Side-chain changes in a nanobody directed at a DUF371 protein

A tyrosine on a loop, the only one in its chain, marked the binding site on the target, an archaeal DUF371 domain-containing protein. The site also held two prolines and several arginines. All structures and outcomes described here were computed, and none was tested by experiment.

Target sequence: MEFVIHAKGHENVRALHKTTLEITKETYLTPRGDCIIGVSADKSMQDFPEEFKEKIRKSKRIIVEIEVEGIKDVVIGRGDERLILSHPTDIVIRKSDFICPRTLMIKANKGAKDINREIVEKLKNGANLTFRIIVE

Starting nanobody (VHH) sequence: QVQLQESGGGLVQPGGSLRLSCAASGSTFGLRSMGWYRQVPGKERELVATITFRGKTYFADSARGRFTISRGNAKNTVYLQMNNLKPEDTAVYYCWSSLWGRSNDDTWGQGTQVTVSS

Here is the predicted structure of the unmutated complex.
Amino acid sequence: MEFVIHAKGHENVRALHKTTLEITKETYLTPRGDCIIGVSADKSMQDFPEEFKEKIRKSKRIIVEIEVEGIKDVVIGRGDERLILSHPTDIVIRKSDFICPRTLMIKANKGAKDINREIVEKLKNGANLTFRIIVE
Amino acid sequence: QVQLQESGGGLVQPGGSLRLSCAASGSTFGLRSMGWYRQVPGKERELVATITFRGKTYFADSARGRFTISRGNAKNTVYLQMNNLKPEDTAVYYCWSSLWGRSNDDTWGQGTQVTVSS
Repeated sequence: MEFVIHAKGHENVRALHKTTLEITKETYLTPRGDCIIGVSADKSMQDFPEEFKEKIRKSKRIIVEIEVEGIKDVVIGRGDERLILSHPTDIVIRKSDFICPRTLMIKANKGAKDINREIVEKLKNGANLTFRIIVE
Repeated sequence: QVQLQESGGGLVQPGGSLRLSCAASGSTFGLRSMGWYRQVPGKERELVATITFRGKTYFADSARGRFTISRGNAKNTVYLQMNNLKPEDTAVYYCWSSLWGRSNDDTWGQGTQVTVSS
């Protein structure tokens, strides 16, 4: 089962946060937002079908594919029964086990600083981003 | 870390109204997005409404048209006005806050009980 979100880069994407990675429906970004790799997302977790939310909560392996202009990067993490999965704008991947309304998945193998720098450079130039969530 | 204090919960008859308040401590309120989530025992917390630091609002489908959310910047407080309350609105209501641009500053309040019953 998968869910696809389309977002955009922004001139202020830095992708330097060590332990989290974020996309958002908001259009606003300054260099302060160093976990954010995509803005103007077309969907949020509020848009997840209930079946998809249940699969995420029960999954020990969630795959996020990040694709920009044909270059892919992959982040792998897990779900948790306590995930809320309904935040209206923000989606946060966490290397930790911290759960809040913005959390998509925990124990991820990558934060924003771990994303391929070639992707990050394209995002700084405003390139389109595909954020694909795959739950086995 | 910000401290969040909810108030305004209580018992109300169906069709009634309540106004919840969430006061935030400190000097960062102007950069905070705030929201209300609710929880019925045995279920996950669910979105009710959010308001961004720029004033944009978002609602769950169950709240749209009946609830409004606003900011009182002079008092560092976010308000949830709940009208035409139904038994299904019975839950603990939690204030939640995030600091814009930070992923590790999310904070929950302690919750306030709303009970809609005859």

Numbering runs sequentially along each chain and follows no antibody scheme, and both chains have an Arg102. At the start, the binder's CDR2 lay against target Tyr28 and Pro88, its CDR3 reached from the Tyr28 loop to target Arg94 and Arg102, and its framework Tyr37 and Trp108 covered target Ile84 and Pro101. Each round changed the best binder so far, called the parent.

1. The change S103D left computed binding about level. In CDR3, Ser103 had hydrogen-bonded to target Thr20. Aspartate lost that bond but still touched Thr20, reached target His17 and kept the backbone bond to target Arg94. Gains and losses apparently cancelled, and serine was retained.

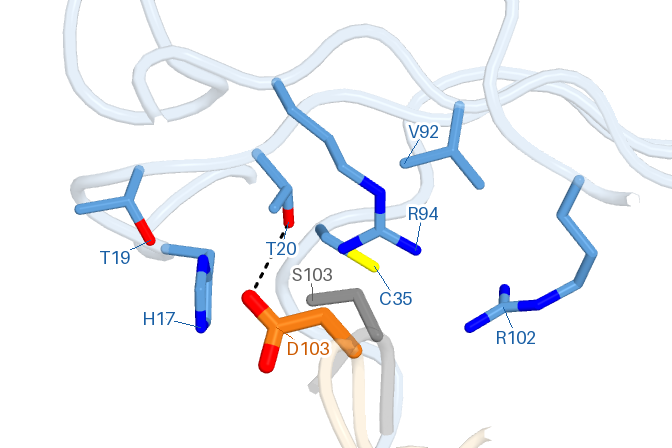
S103D near target His17, Thr20 and Arg94, with the old side chain gray, the new one orange and target residues blue. Throughout, dashed lines are the polar contacts of just the one model drawn; some don't hold up in repeat predictions, and the text doesn't count them.

2. With S103P, computed binding went up. Proline also gave up the hydrogen bond to target Thr20, but it rested against His17, Thr20 and Cys35 and preserved the backbone bond to Arg94. Since aspartate had reached His17 without benefit, the added contact with Cys35 or a stiffer CDR3 seemed the likelier cause. This variant became the parent.

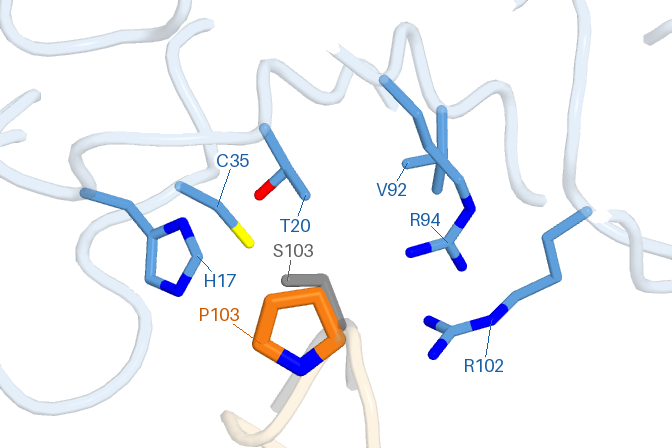
S103P among target His17, Thr20, Cys35 and Arg94.

3. Combining T52I/F53Y/S98L/D106E sent computed binding sharply down. In CDR2, Ile52 and Tyr53 met target Glu26 and Tyr28 much as their predecessors had. In CDR3, Leu98 pressed more closely on target Arg102, and Glu106 added a salt bridge to target Arg94. These contacts did not explain the loss, and the set was discarded.

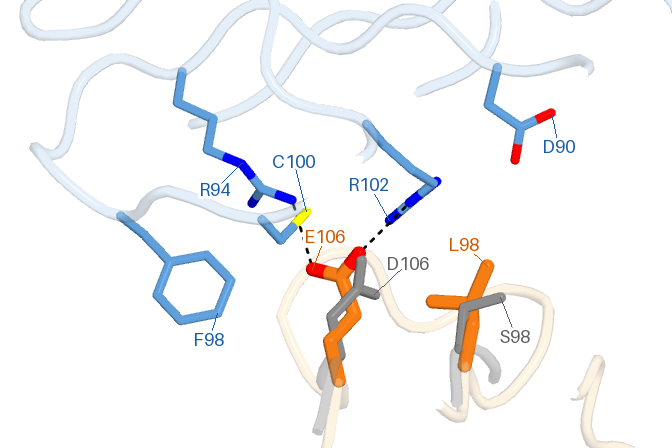
D106E and S98L beside target Arg94, Phe98, Cys100 and Arg102.

4. After R54H/Y58G/S98N/D106N, computed binding fell steeply, and the binder could not be placed reliably. The parent had used Arg54 against target Tyr28, Tyr58 against target Glu26, Pro88 and Thr89, and Asp106 in a salt bridge with target Arg102. Removing an aromatic ring and a charge pair together was plausibly too much, although no single change could be blamed.

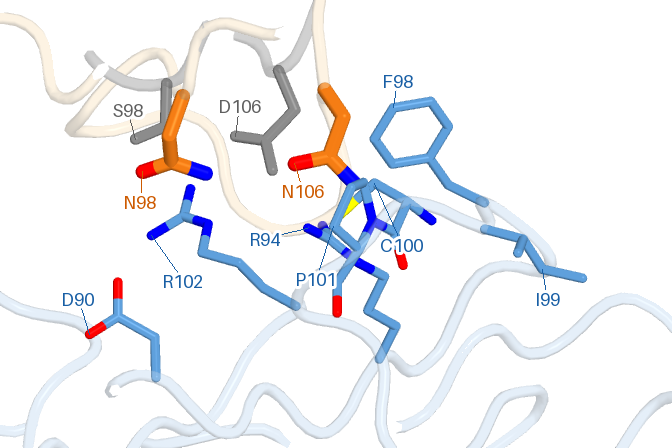
D106N and S98N laid onto the parent's pose, near target Phe98, Cys100 and Arg102.

5. The set T52P/F53L/R54E/G101D produced a large drop in computed binding. Binder Phe53 and Arg54 had both leaned on target Tyr28, whereas Leu53 made no lasting contact and Glu54 only grazed the ring. Asp101 settled against target Gly33, but binder Tyr58 lost its hydrogen bond to target Glu26. A loosened CDR2 was one reasonable reading of the combined result.

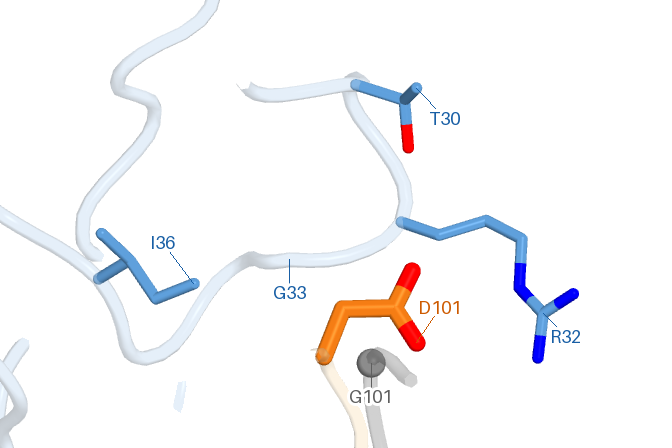
G101D beside target Thr30, Arg32, Gly33 and Ile36.

6. Y58Q lowered computed binding. This CDR2 tyrosine had hydrogen-bonded to target Glu26 while lying on Pro88 and Thr89. Glutamine kept only the Pro88 contact and bonded to target Gln46 instead. Aromatic rings often stack well on proline, and a flexible amide probably replaced that surface poorly.

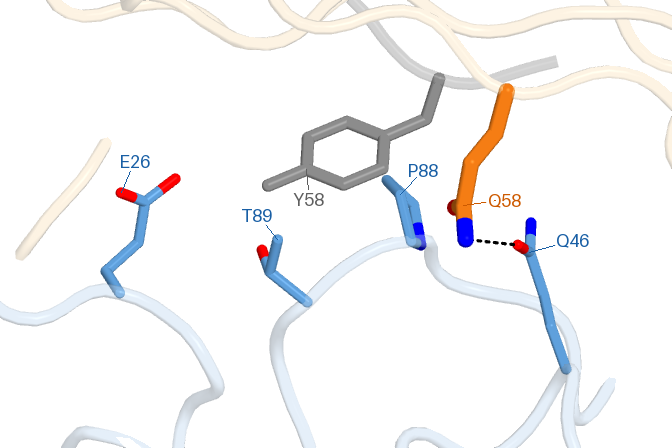
Y58Q with target Glu26, Gln46, Pro88 and Thr89.

7. At the same position, Y58R took computed binding down. Arginine bonded to target Gln46, left Glu26, Pro88 and Thr89, and brought its positive charge near target Lys25. Repulsion may have contributed, but neutral glutamine had also fallen short, so loss of the tyrosine's contacts was the simpler explanation. Tyr58 stayed.

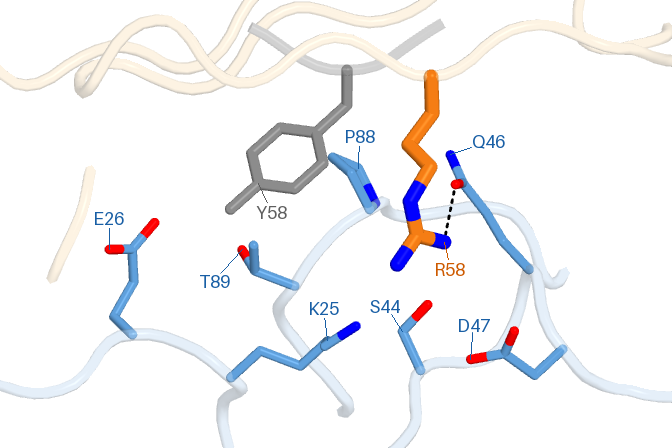
Y58R with target Lys25, Glu26, Gln46 and Pro88.

8. When N104E was introduced, computed binding went far down. Asn104 in CDR3 had hydrogen-bonded to target Arg94. The longer glutamate bonded to target His17 instead, and binder Pro103 lost contact with that histidine. Although an acid might seem a natural partner for arginine, reach and geometry appeared to matter more than charge here.

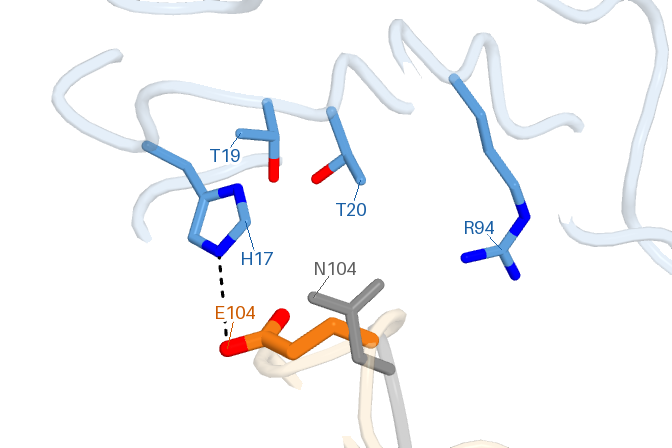
N104E near target His17, Thr20 and Arg94.

9. T50E/Y58I/R102L/P103L cut computed binding severely and left no dependable model of the complex. The set ended the like-charge pairing of binder Arg102 with target Arg32, but it also removed binder Tyr58 and Pro103, both favored in earlier rounds, and put an acid where Thr50 had skimmed target Pro88. The individual effects could not be separated.

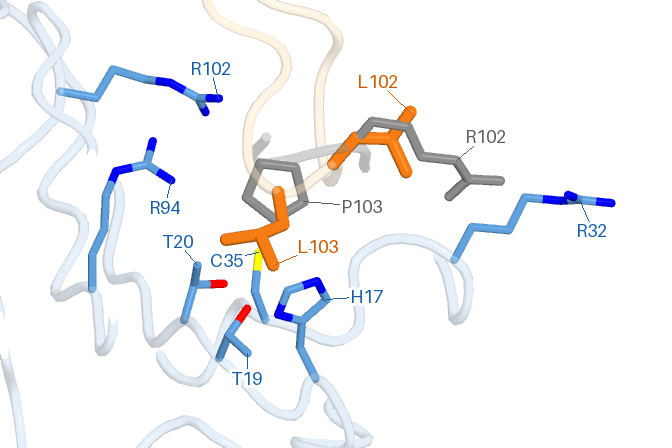
P103L and R102L laid onto the parent's pose, near target His17, Thr20, Arg32 and Cys35.

10. Made alone, D106E raised computed binding. Like aspartate, glutamate lay against target Phe98 and Cys100 and formed a salt bridge with target Arg102. Its extra methylene may have eased that pairing, though the unchanged contacts offered no explanation. The result suggested that the loss in round 3 involved the accompanying changes. Glu106 joined Pro103 in the parent.

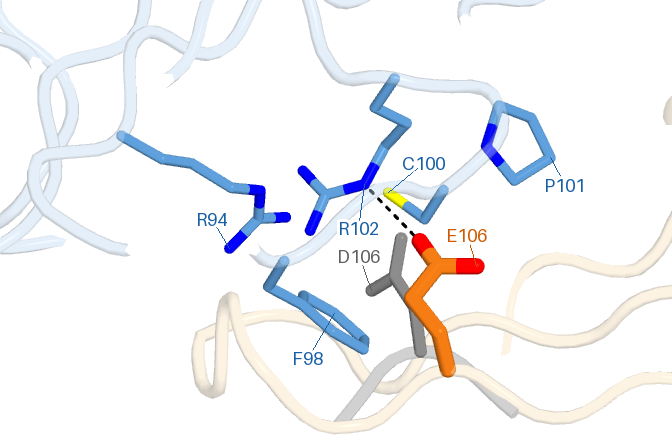
D106E beside target Phe98, Cys100 and Arg102.

11. Following G101Q, computed binding declined. The CDR3 glycine had only brushed target Arg32, while glutamine bonded to both the side chain and backbone of target Thr30 and touched Gly33. However, neighboring Trp100 lost its contact with target Leu29 and its backbone bond to Arg32, and binder Tyr58 lost its bond to target Glu26. The new bonds seemingly did not repay that disturbance.

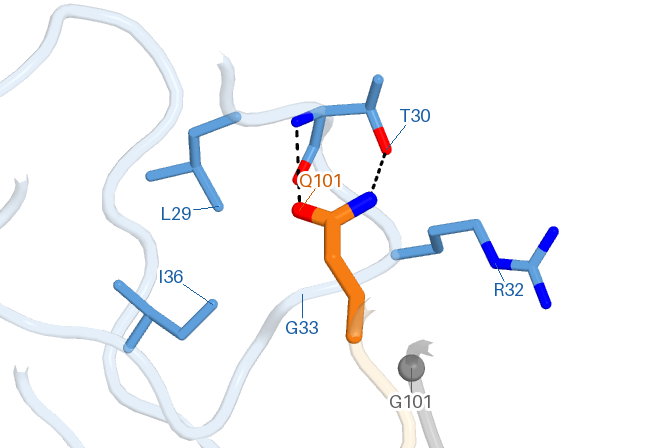
G101Q near target Leu29, Thr30, Arg32 and Gly33.

12. W96M brought computed binding down by a wide margin. At the base of CDR3, tryptophan had spanned target His87, Pro101 and Arg102. Methionine reached only Pro101, and binder Tyr37 came away from target Ile84. The broad, rigid indole probably filled a space that a slender hydrophobic chain could not.

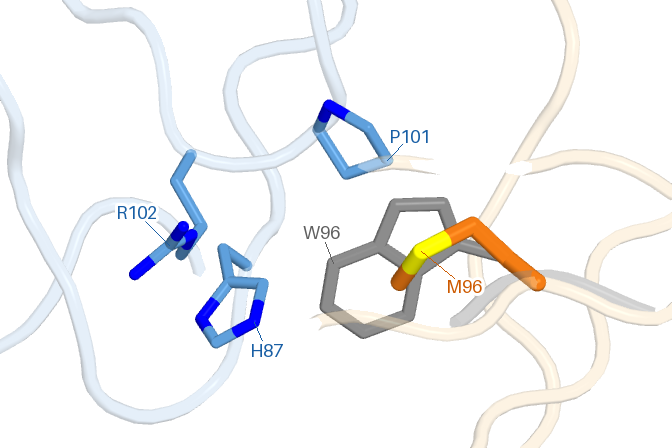
W96M with target His87, Pro101 and Arg102.

13. With L99S/W100Y/G101Q/E106D, computed binding rose. Trp100 had lain along target Tyr28, Leu29, Thr30, Arg32 and Gly33. Tyr100 instead sat against target Thr24, Glu26, Tyr28 and Ile36 and hydrogen-bonded to the Tyr28 backbone. Gln101 again bonded to target Thr30, and the Ser99 backbone bonded to target Arg102. Binder Leu31 gained contact with target Tyr28, and Phe53 with target Glu26, although Tyr58 lost its bond to that glutamate. G101Q alone had been unfavorable and E106D undid an earlier gain, so the benefit probably depended on position 99, position 100 or both, perhaps because the smaller ring left room for glutamine. All four changes were carried forward.

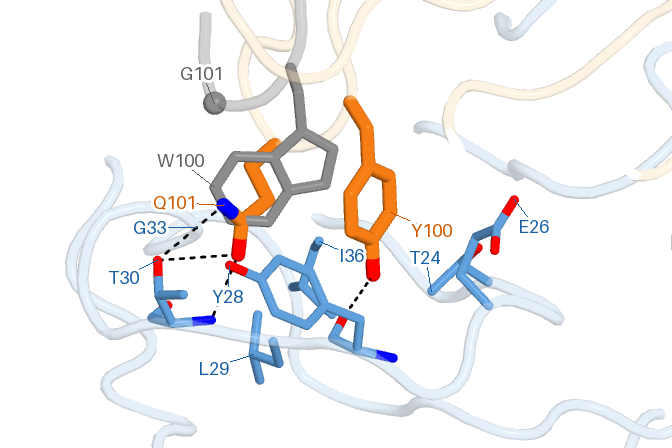
W100Y and G101Q among target Thr24, Glu26, Tyr28, Thr30 and Ile36.

14. The change F53M moved computed binding down. Phenylalanine had rested on target Glu26 and Tyr28, whereas methionine found no stable partner, and Leu31 in CDR1 also lost hold of Tyr28. Leucine had likewise failed to keep contact in round 5, suggesting that this surface suited a flat aromatic ring.

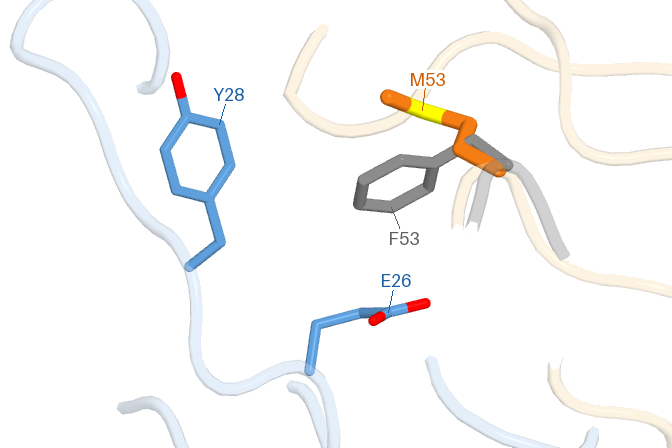
F53M beside target Glu26 and Tyr28.

15. For T57A/S99L/Y100V/N104D, computed binding went down. Val100 touched only target Tyr28, Leu99 lacked the backbone bond to target Arg102, and Asp104 lost the bond to target Arg94, as glutamate had. Position 57 stayed clear of the target. Binder Arg102 gained a salt bridge with target Asp34, which apparently did not offset these combined losses, and the parent stood.

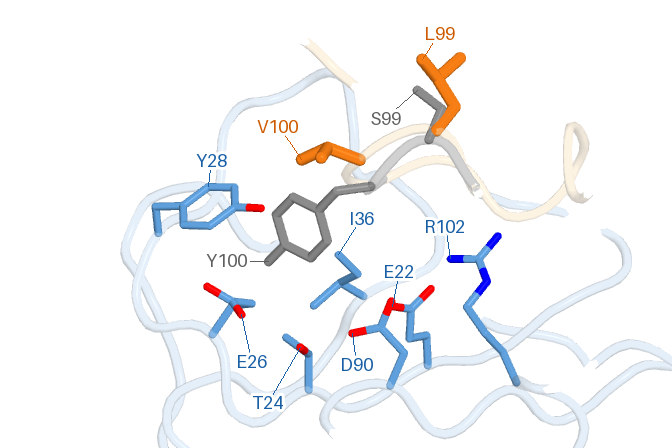
Y100V and S99L near target Thr24, Glu26, Tyr28, Ile36 and Arg102.

The best design was that of round 13, which differed from the start by L99S/W100Y/G101Q/S103P, position 106 having returned to aspartate. Its computed binding was far above that of the starting nanobody, and its interface was predicted with confidence.

Final sequence: QVQLQESGGGLVQPGGSLRLSCAASGSTFGLRSMGWYRQVPGKERELVATITFRGKTYFADSARGRFTISRGNAKNTVYLQMNNLKPEDTAVYYCWSSSYQRPNDDTWGQGTQVTVSS

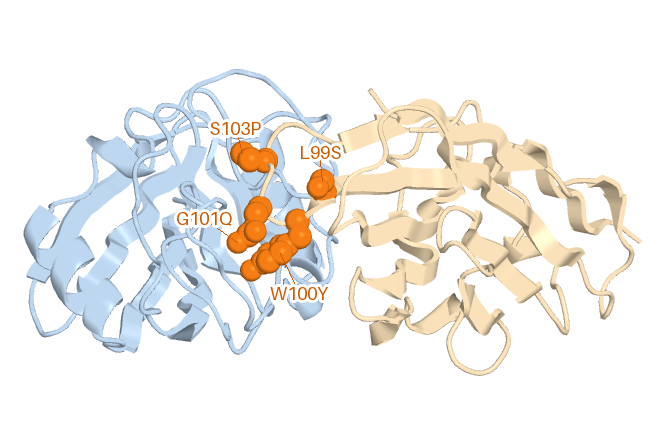
The final complex, with the target pale blue, the binder pale orange and side chains that differ from the start as orange spheres.

Overall, the predictions favored a binder that laid aromatic rings on the target's loops: Trp96 on target His87 and Pro101, Tyr58 on target Pro88 and Thr89, and Phe53 on target Glu26 and Tyr28. Framework Tyr37 and Trp108 covered target Ile84 and Pro101 but were never varied. In CDR3, the models preferred proline at 103 against target His17, Thr20 and Cys35, asparagine at 104 for target Arg94, and an acid at 106 for target Arg102, with glutamate ahead in the only direct comparison. Ser99, Tyr100 and Gln101 were favored as a group, with the tyrosine reaching target Thr24 and Ile36.

The predictions argued against non-aromatic replacements at binder positions 53, 58 and 96, an acid at 104, and glutamine at 101 while Leu99 and Trp100 remained. An added hydrogen bond or salt bridge was a poor guide to computed binding, particularly when existing packing was lost along with it.